Researcher: The target is a squalene cyclase N-terminal domain-containing protein from a marine sediment metagenome, possibly just one domain of it. Its sequence is: MKALLDLLTERQRQSGMWSADHDDGHTSQDWDRFIRCRLDEFYSDNPGGGTTPERRRRELMIHIAALALAALEADDRGGLAMRT

The binder is a nanobody, numbered sequentially along its chain, and starts as: QVQLQESGGGLVQAGGSLRLSCAASGRTSSIRAMGWFRQAPGKEREFVATISWRSGFTYYTDSVKGRFTISRDNAKNTVYLQMNSLKPDDTAVYYCAASSSWDFFKPGPEAYNYWGQGTQVTVSS

Structure prediction before any mutation:
């Protein structure tokens, strides 16, 4: 239950910044690149004060799951998310 | 607080090249990405390119792919936009922008917290 609520909270935050039209224009390669970017940033980041490694890892997982959910929502609307 | 200063704009003939620079100063440790937007007269500000500060991830709008290259110099807190094969349609005020957000790879202005004052690029035919 908590994991699903955290995911939906992040997805809602993202939808306030990214329009459906914007998301619908992204191909599968674009969504792959967004997820890869988030992973690369995590491993390139120097951890700052104010959060633990476990908390940072959880945040990463939530962001990746929210990106995957956004791609699925774009596909449900008929966008390009499943095209290569 | 982050301040951004663009330079390198000017007038160039179609097919020519320009290189824009943007230097960041102030509390730059929070920056995750820097990028460029542009605004032509009567149009909305549009995304051009971004580069992540740490991993070097780059993302370009389709109309500039293969012609523009974004790069960075971390020692100088500076990003560059090398613009080649310029077209009259590239004429705009170019704005440097910086993001402290994980959403910097989404090409919307809402993901960018800090903005420069802009530099004019004019491409004549």

Where does it sit?

Modeller: On a mostly helical surface, where the target's W18, F34, C37 and L67 lie among charged residues such as R13, R33 and E41. Binder CDR2 lies along the stretch from R33 to D45, while CDR3 reaches the hydrophobic residues. All structures and binding changes here come from computation, not the lab.

Researcher: For the first step, if T58→R/Y59→V/D103→E were made, would predicted binding suffer?

Modeller: No, it would hold steady. In CDR2, R58 loses the backbone hydrogen bond to target R33, and V59 gives up target H26 and F34. In CDR3, E103 keeps the salt bridge to target R13 but approaches the like-charged E10. New contacts elsewhere may compensate. The starting design remains the parent, the best so far on which each step builds.

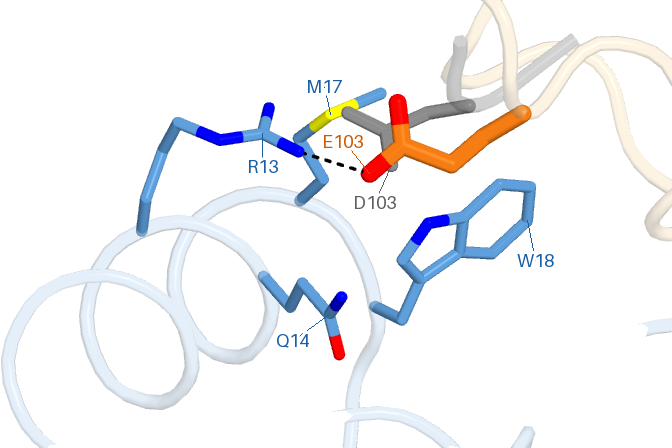
D103→E beside target R13, M17 and W18, with the old side chain gray, the new one orange and target residues blue. Dashes in these pictures mark polar contacts in a single prediction; the description keeps to bonds found in a majority of the models.

Researcher: Does F104→S in CDR3 favour binding or disfavour it?

Modeller: Neither, the model suggests. Phenylalanine rests against target C37 and E41, whereas serine only grazes W18. Binder Y59 and W102 gain hydrogen bonds to target D30 and E10, perhaps offsetting that loss. The parent stays.

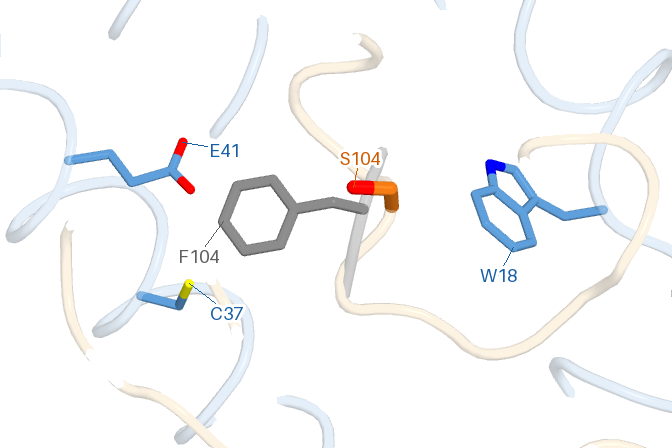
F104→S with target W18, C37 and E41.

Researcher: Will the target be bound less tightly after K106→S?

Modeller: No, about equally tightly in the prediction. This CDR3 lysine lies against target W18, and serine keeps that contact while adding a hydrogen bond to it. The long side chain seems dispensable in this parent, but the substitution isn't adopted.

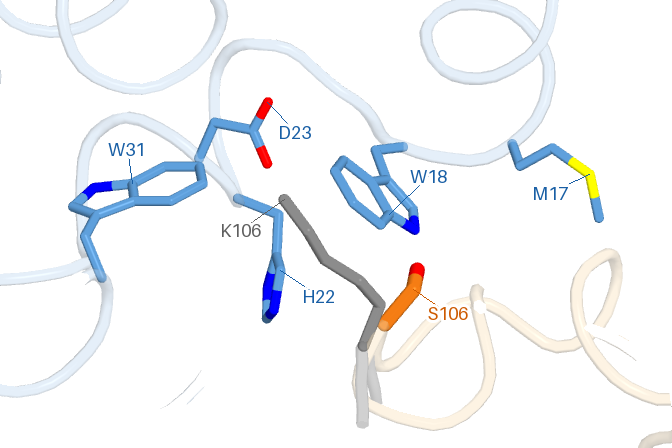
K106→S with target W18, H22, D23 and W31.

Researcher: Is F104→L expected to increase affinity?

Modeller: No; a decrease is expected, so F104 stays. The variant has no reliable placement to compare with the ring's contacts on target C37 and E41. Since serine is tolerated, losing the ring can't be the whole explanation.

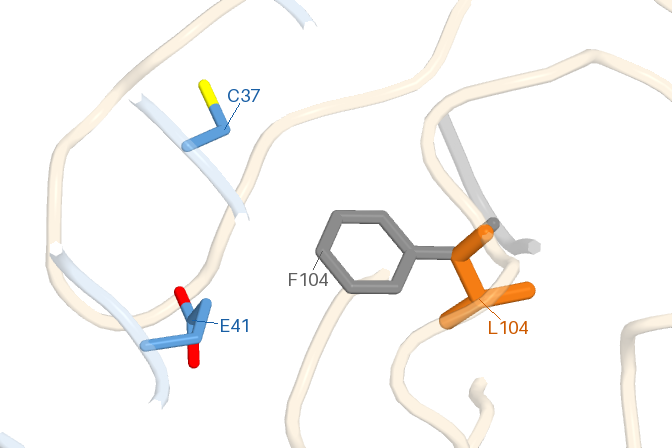
F104→L with target C37 and E41.

Researcher: Assess whether R54→N in CDR2 is likely to gain or lose affinity.

Modeller: Likely neither; predicted affinity holds. Asparagine still touches target S44 but loses arginine's salt bridge to D45, which suggests that this charge pair contributes little. The parent is unchanged.

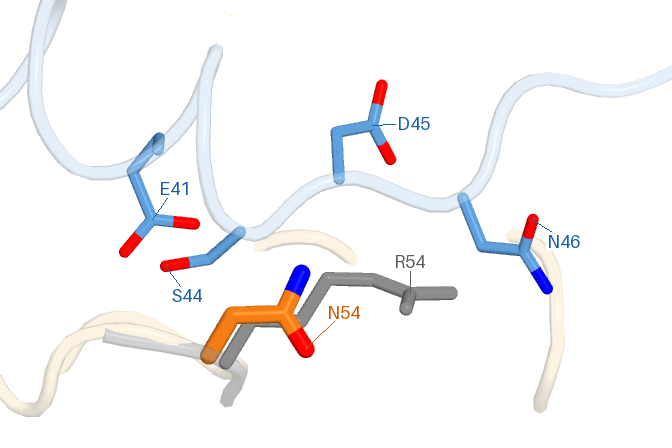
R54→N with target S44, D45 and N46.

Researcher: If R54→L/D103→M/F105→Y were made, would binding suffer?

Modeller: Yes, it is predicted to, and the variant is dropped. Its pose is uncertain. It removes the charges that pair with target D45 and R13, and adds a hydroxyl to a CDR3 ring nestled among target W18, F34, C37 and L67. Burying a hydroxyl can be costly, but the three effects can't be separated.

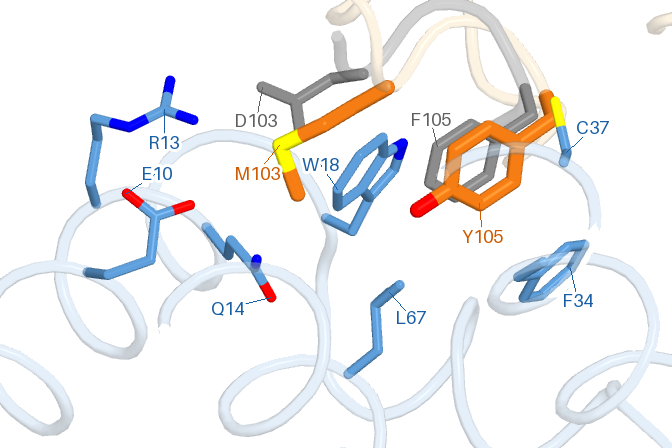
F105→Y and D103→M with target R13, W18, F34, C37 and L67.

Researcher: Does E110→M in CDR3 favour binding or disfavour it?

Modeller: It favours it in the model, and becomes the parent. Glutamate only brushes target M17, whereas methionine settles against it. A flexible, nonpolar side chain plausibly suits that neighbour better than a charge. Binder P107 also gains a backbone hydrogen bond to target H22.

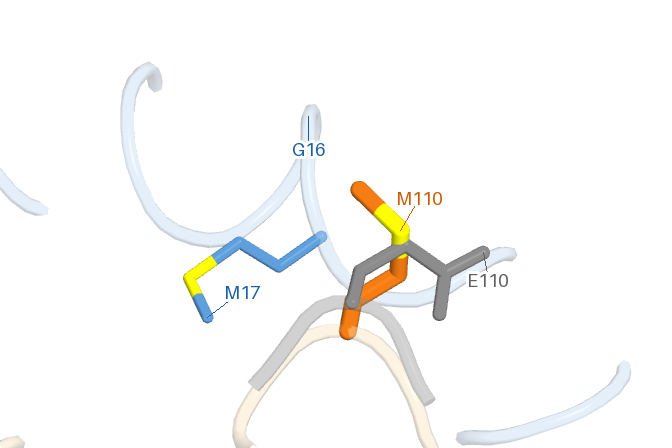
E110→M with target G16 and M17.

Researcher: Will the target be bound less tightly after S52→Y/R54→N/G108→L?

Modeller: Yes, much less tightly by prediction, with no dependable pose, so the parent stays. In CDR2, S52 hydrogen-bonds to target E41; in CDR3, G108 skims target W18. Bulk at either small residue might crowd the interface. R54→N is neutral alone in the starting design, making it the weaker suspect.

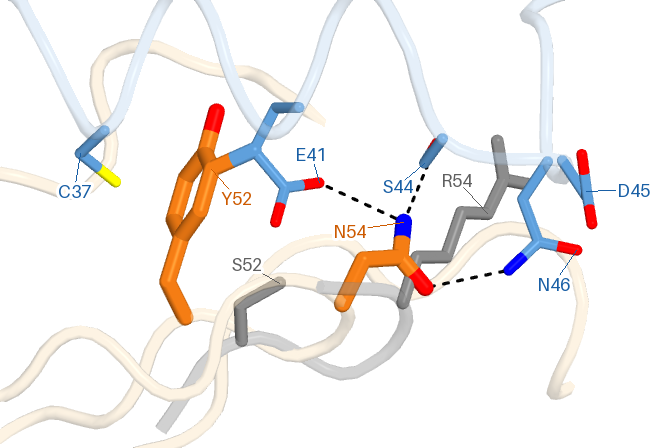
R54→N and S52→Y with target E41, S44 and D45.

Researcher: Is Y59→F/S100→T/W102→K expected to increase affinity?

Modeller: Yes, an increase is expected, and all three are carried forward. F59 loses a hydrogen bond to target D30 but spreads over R33, F34 and C37. CDR3 position 100 makes no consistent contact either way. W102 lies against target R38, E41, D45 and H63; lysine keeps H63 and forms a salt bridge with E10, though near the positive R13. That pairing may help, but no single substitution can take the credit.

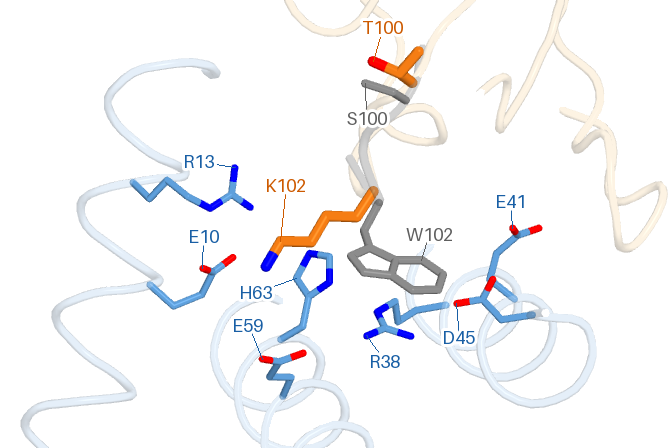
W102→K and S100→T with target E10, R13, R38, E41 and H63.

Researcher: Assess whether F57→K/D103→Q/M110→W is likely to gain or lose affinity.

Modeller: Likely to lose a great deal, the model says, so it is discarded. No trustworthy pose emerges. Binder F57 in CDR2 covers target R33, R36, C37 and D40, so lysine would bring positive charge near arginines. Q103 can't keep the salt bridge to target R13, and W110 adds bulk beside target M17. Any of these might contribute.

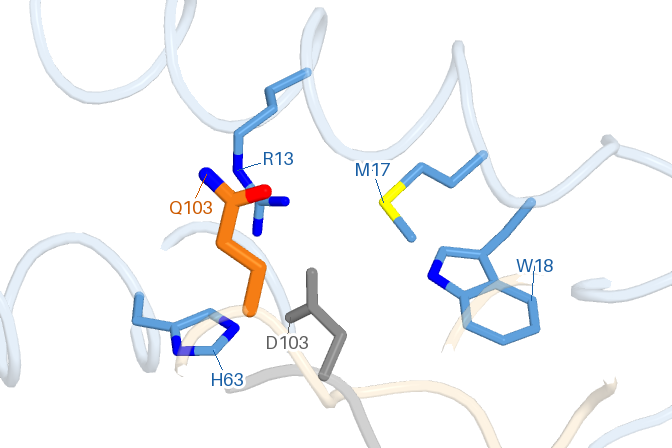
D103→Q, laid onto the parent's pose, with target R13, M17, W18 and H63.

Researcher: If R54→Y were made, would binding suffer?

Modeller: No, predicted binding would actually improve, making this the parent. The salt bridge to target D45 goes, and tyrosine lies against target N46 and P47 instead. A broad ring may fit this loop better, even though binder S52 and S55 lose their hydrogen bonds to target E41.

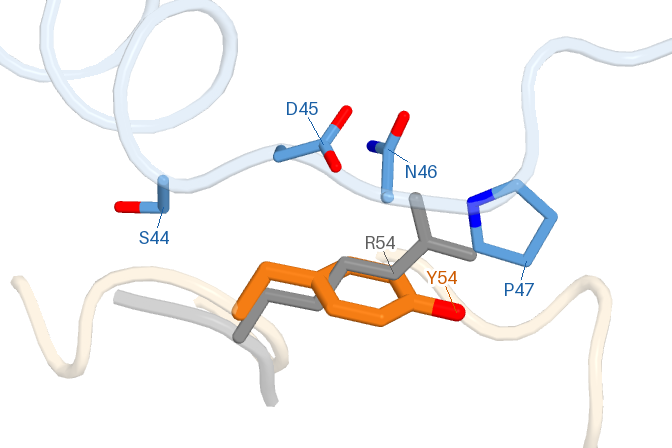
R54→Y with target S44, D45, N46 and P47.

Researcher: Does F59→Y favour binding or disfavour it?

Modeller: It is computed to favour it, so the original tyrosine returns to the parent. The contacts don't explain why: phenylalanine touches target R33, F34 and C37, and tyrosine only R33. The result does suggest that Y59→F was not what helped in the earlier combination.

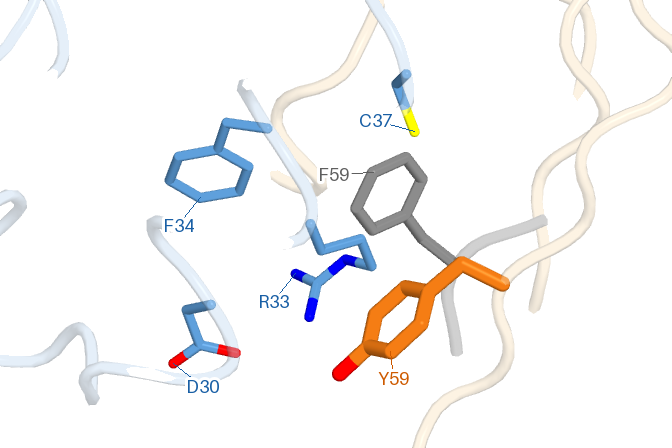
F59→Y with target D30, R33, F34 and C37.

Researcher: Will the target be bound less tightly after Y54→H/P107→Y/G108→I?

Modeller: Yes, far less tightly in the model, which can't place the variant with confidence. The substitutions shrink the ring on target N46, replace the proline on target F34 and enlarge the glycine near target W18. Proline and glycine often set a loop's shape, so CDR3 may be distorted, though no cause is isolated. The parent stays.

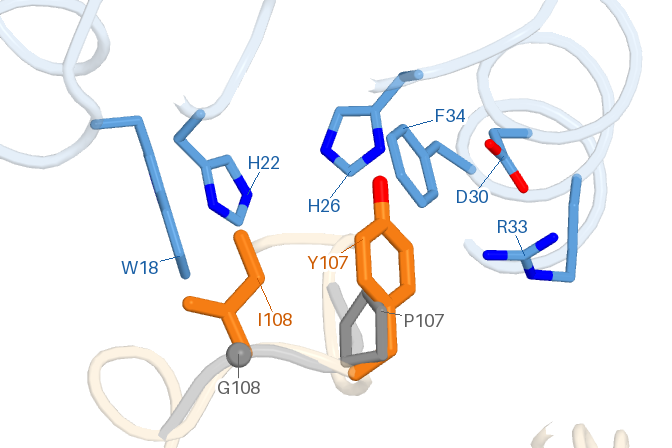
P107→Y and G108→I, laid onto the parent's pose, with target W18, H22 and F34.

Researcher: Is Y54→R/K102→W/K106→F expected to increase affinity?

Modeller: No; a large decrease is expected, and the variant is set aside. The binder shifts position. R54 trades target N46 for S44 and D45, while W102 loses the salt bridge to target E10. F106 touches target Q14, W18, W31, F34 and L67, but lacks the bridge to D23 that lysine makes in this parent. A wider hydrophobic contact is no guarantee of a better interface.

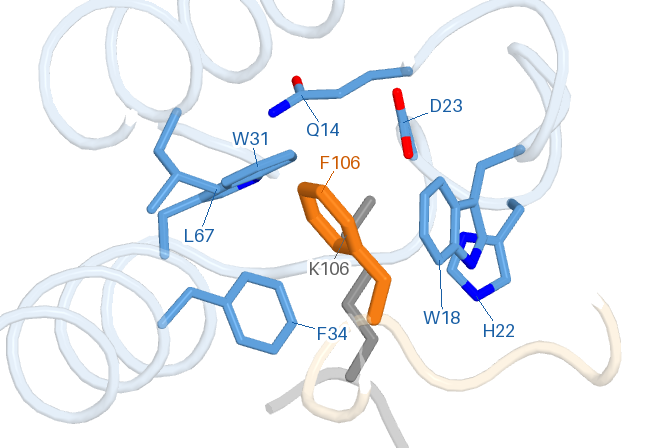
K106→F with target Q14, W18, D23, W31, F34 and L67.

Researcher: Assess whether K106→F alone is likely to gain or lose affinity.

Modeller: It is predicted to lose heavily, so K106 stays. Lysine lies along target W18 and F34 and pairs with D23; phenylalanine hardly reaches W18. The pose moves, and CDR2 loses contacts with target R33, R36 and N46. Since serine is tolerated in the starting design, the trouble may be the rigid ring as much as the missing charge.

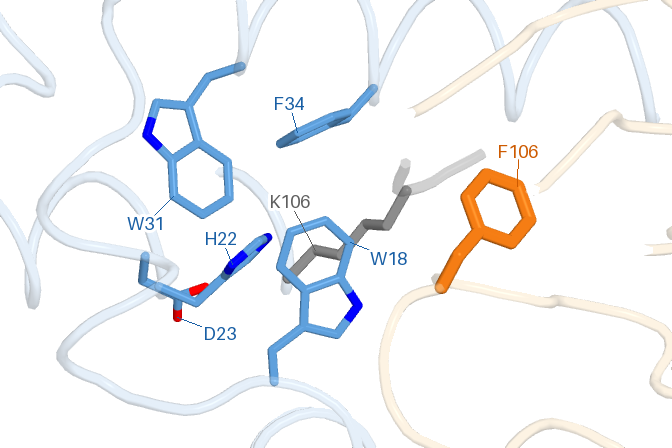
K106→F with target W18, H22, D23, W31 and F34.

Researcher: If Y54→R alone were made, would binding suffer?

Modeller: Yes, severely in the prediction, so Y54 is kept. Arginine regains the salt bridge to target D45, and binder S52 and S55 again hydrogen-bond to target E41. But the contact with target N46 goes, as does binder D103's hydrogen bond to target W18. This agrees with the earlier preference for tyrosine.

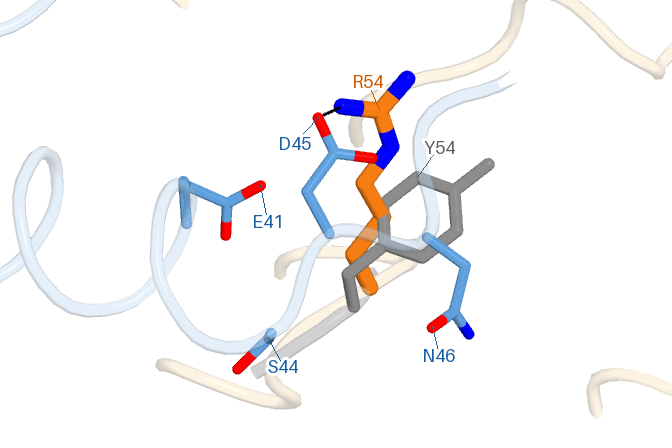
Y54→R with target E41, S44, D45 and N46.

Researcher: Does S55→Y in CDR2 favour binding or disfavour it?

Modeller: The model strongly disfavours it, and the parent stands. Both side chains touch target D40, but with tyrosine, binder F57 loses target R36 and binder F104 loses target R38. The extra bulk may disturb how both loops sit on the helix.

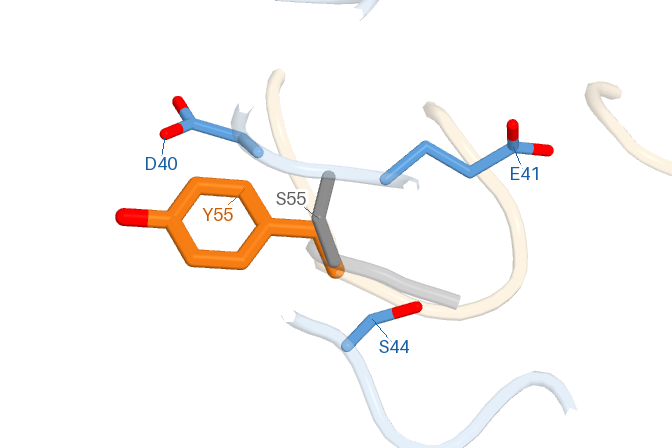
S55→Y with target D40, E41 and S44.

Researcher: Will the target be bound less tightly after Y54→T?

Modeller: Yes, predicted binding is much weaker, and tyrosine stays. Threonine hydrogen-bonds to target E41 but doesn't reach N46, and binder F57 loses target R36. As with arginine, a polar bond seems a poor replacement for the ring's fit against the loop.

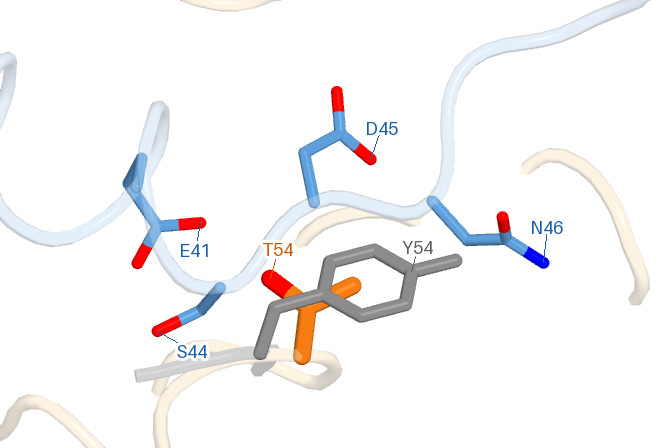
Y54→T with target E41, S44, D45 and N46.

Researcher: Which design is best overall?

Modeller: The one carrying R54→Y/S100→T/W102→K/E110→M, with Y59 restored. It is predicted to bind far better than the start, with a confidently modelled interface. Its sequence is: QVQLQESGGGLVQAGGSLRLSCAASGRTSSIRAMGWFRQAPGKEREFVATISWYSGFTYYTDSVKGRFTISRDNAKNTVYLQMNSLKPDDTAVYYCAASTSKDFFKPGPMAYNYWGQGTQVTVSS

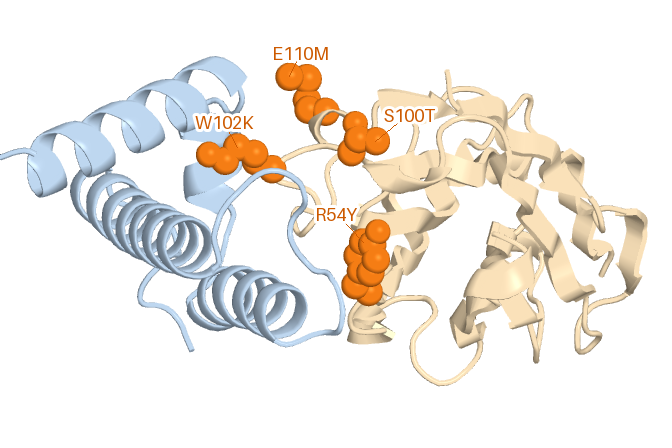
The final complex, with the target pale blue, the binder pale orange and side chains that differ from the start as orange spheres.

Researcher: What does this target want from a binder?

Modeller: In CDR2, the predictions favour tyrosine at 54 against target N46, a small residue at 55 beside target D40, and tyrosine over phenylalanine at 59. In CDR3, they favour methionine at 110 against target M17. Binder F57, F104 and F105 cover the helix around target C37, while binder K102, D103 and K106 pair with target E10, R13 and D23. Of these, 57, 102, 103 and 105 are changed only in combinations, so their individual needs are less certain, and serine is tolerated at 104 and 106 in the starting design.

The predictions argue against arginine or threonine in place of Y54, tyrosine at 55, leucine at 104 and phenylalanine at 106. More tentatively, they discourage enlarging S52, P107 or G108.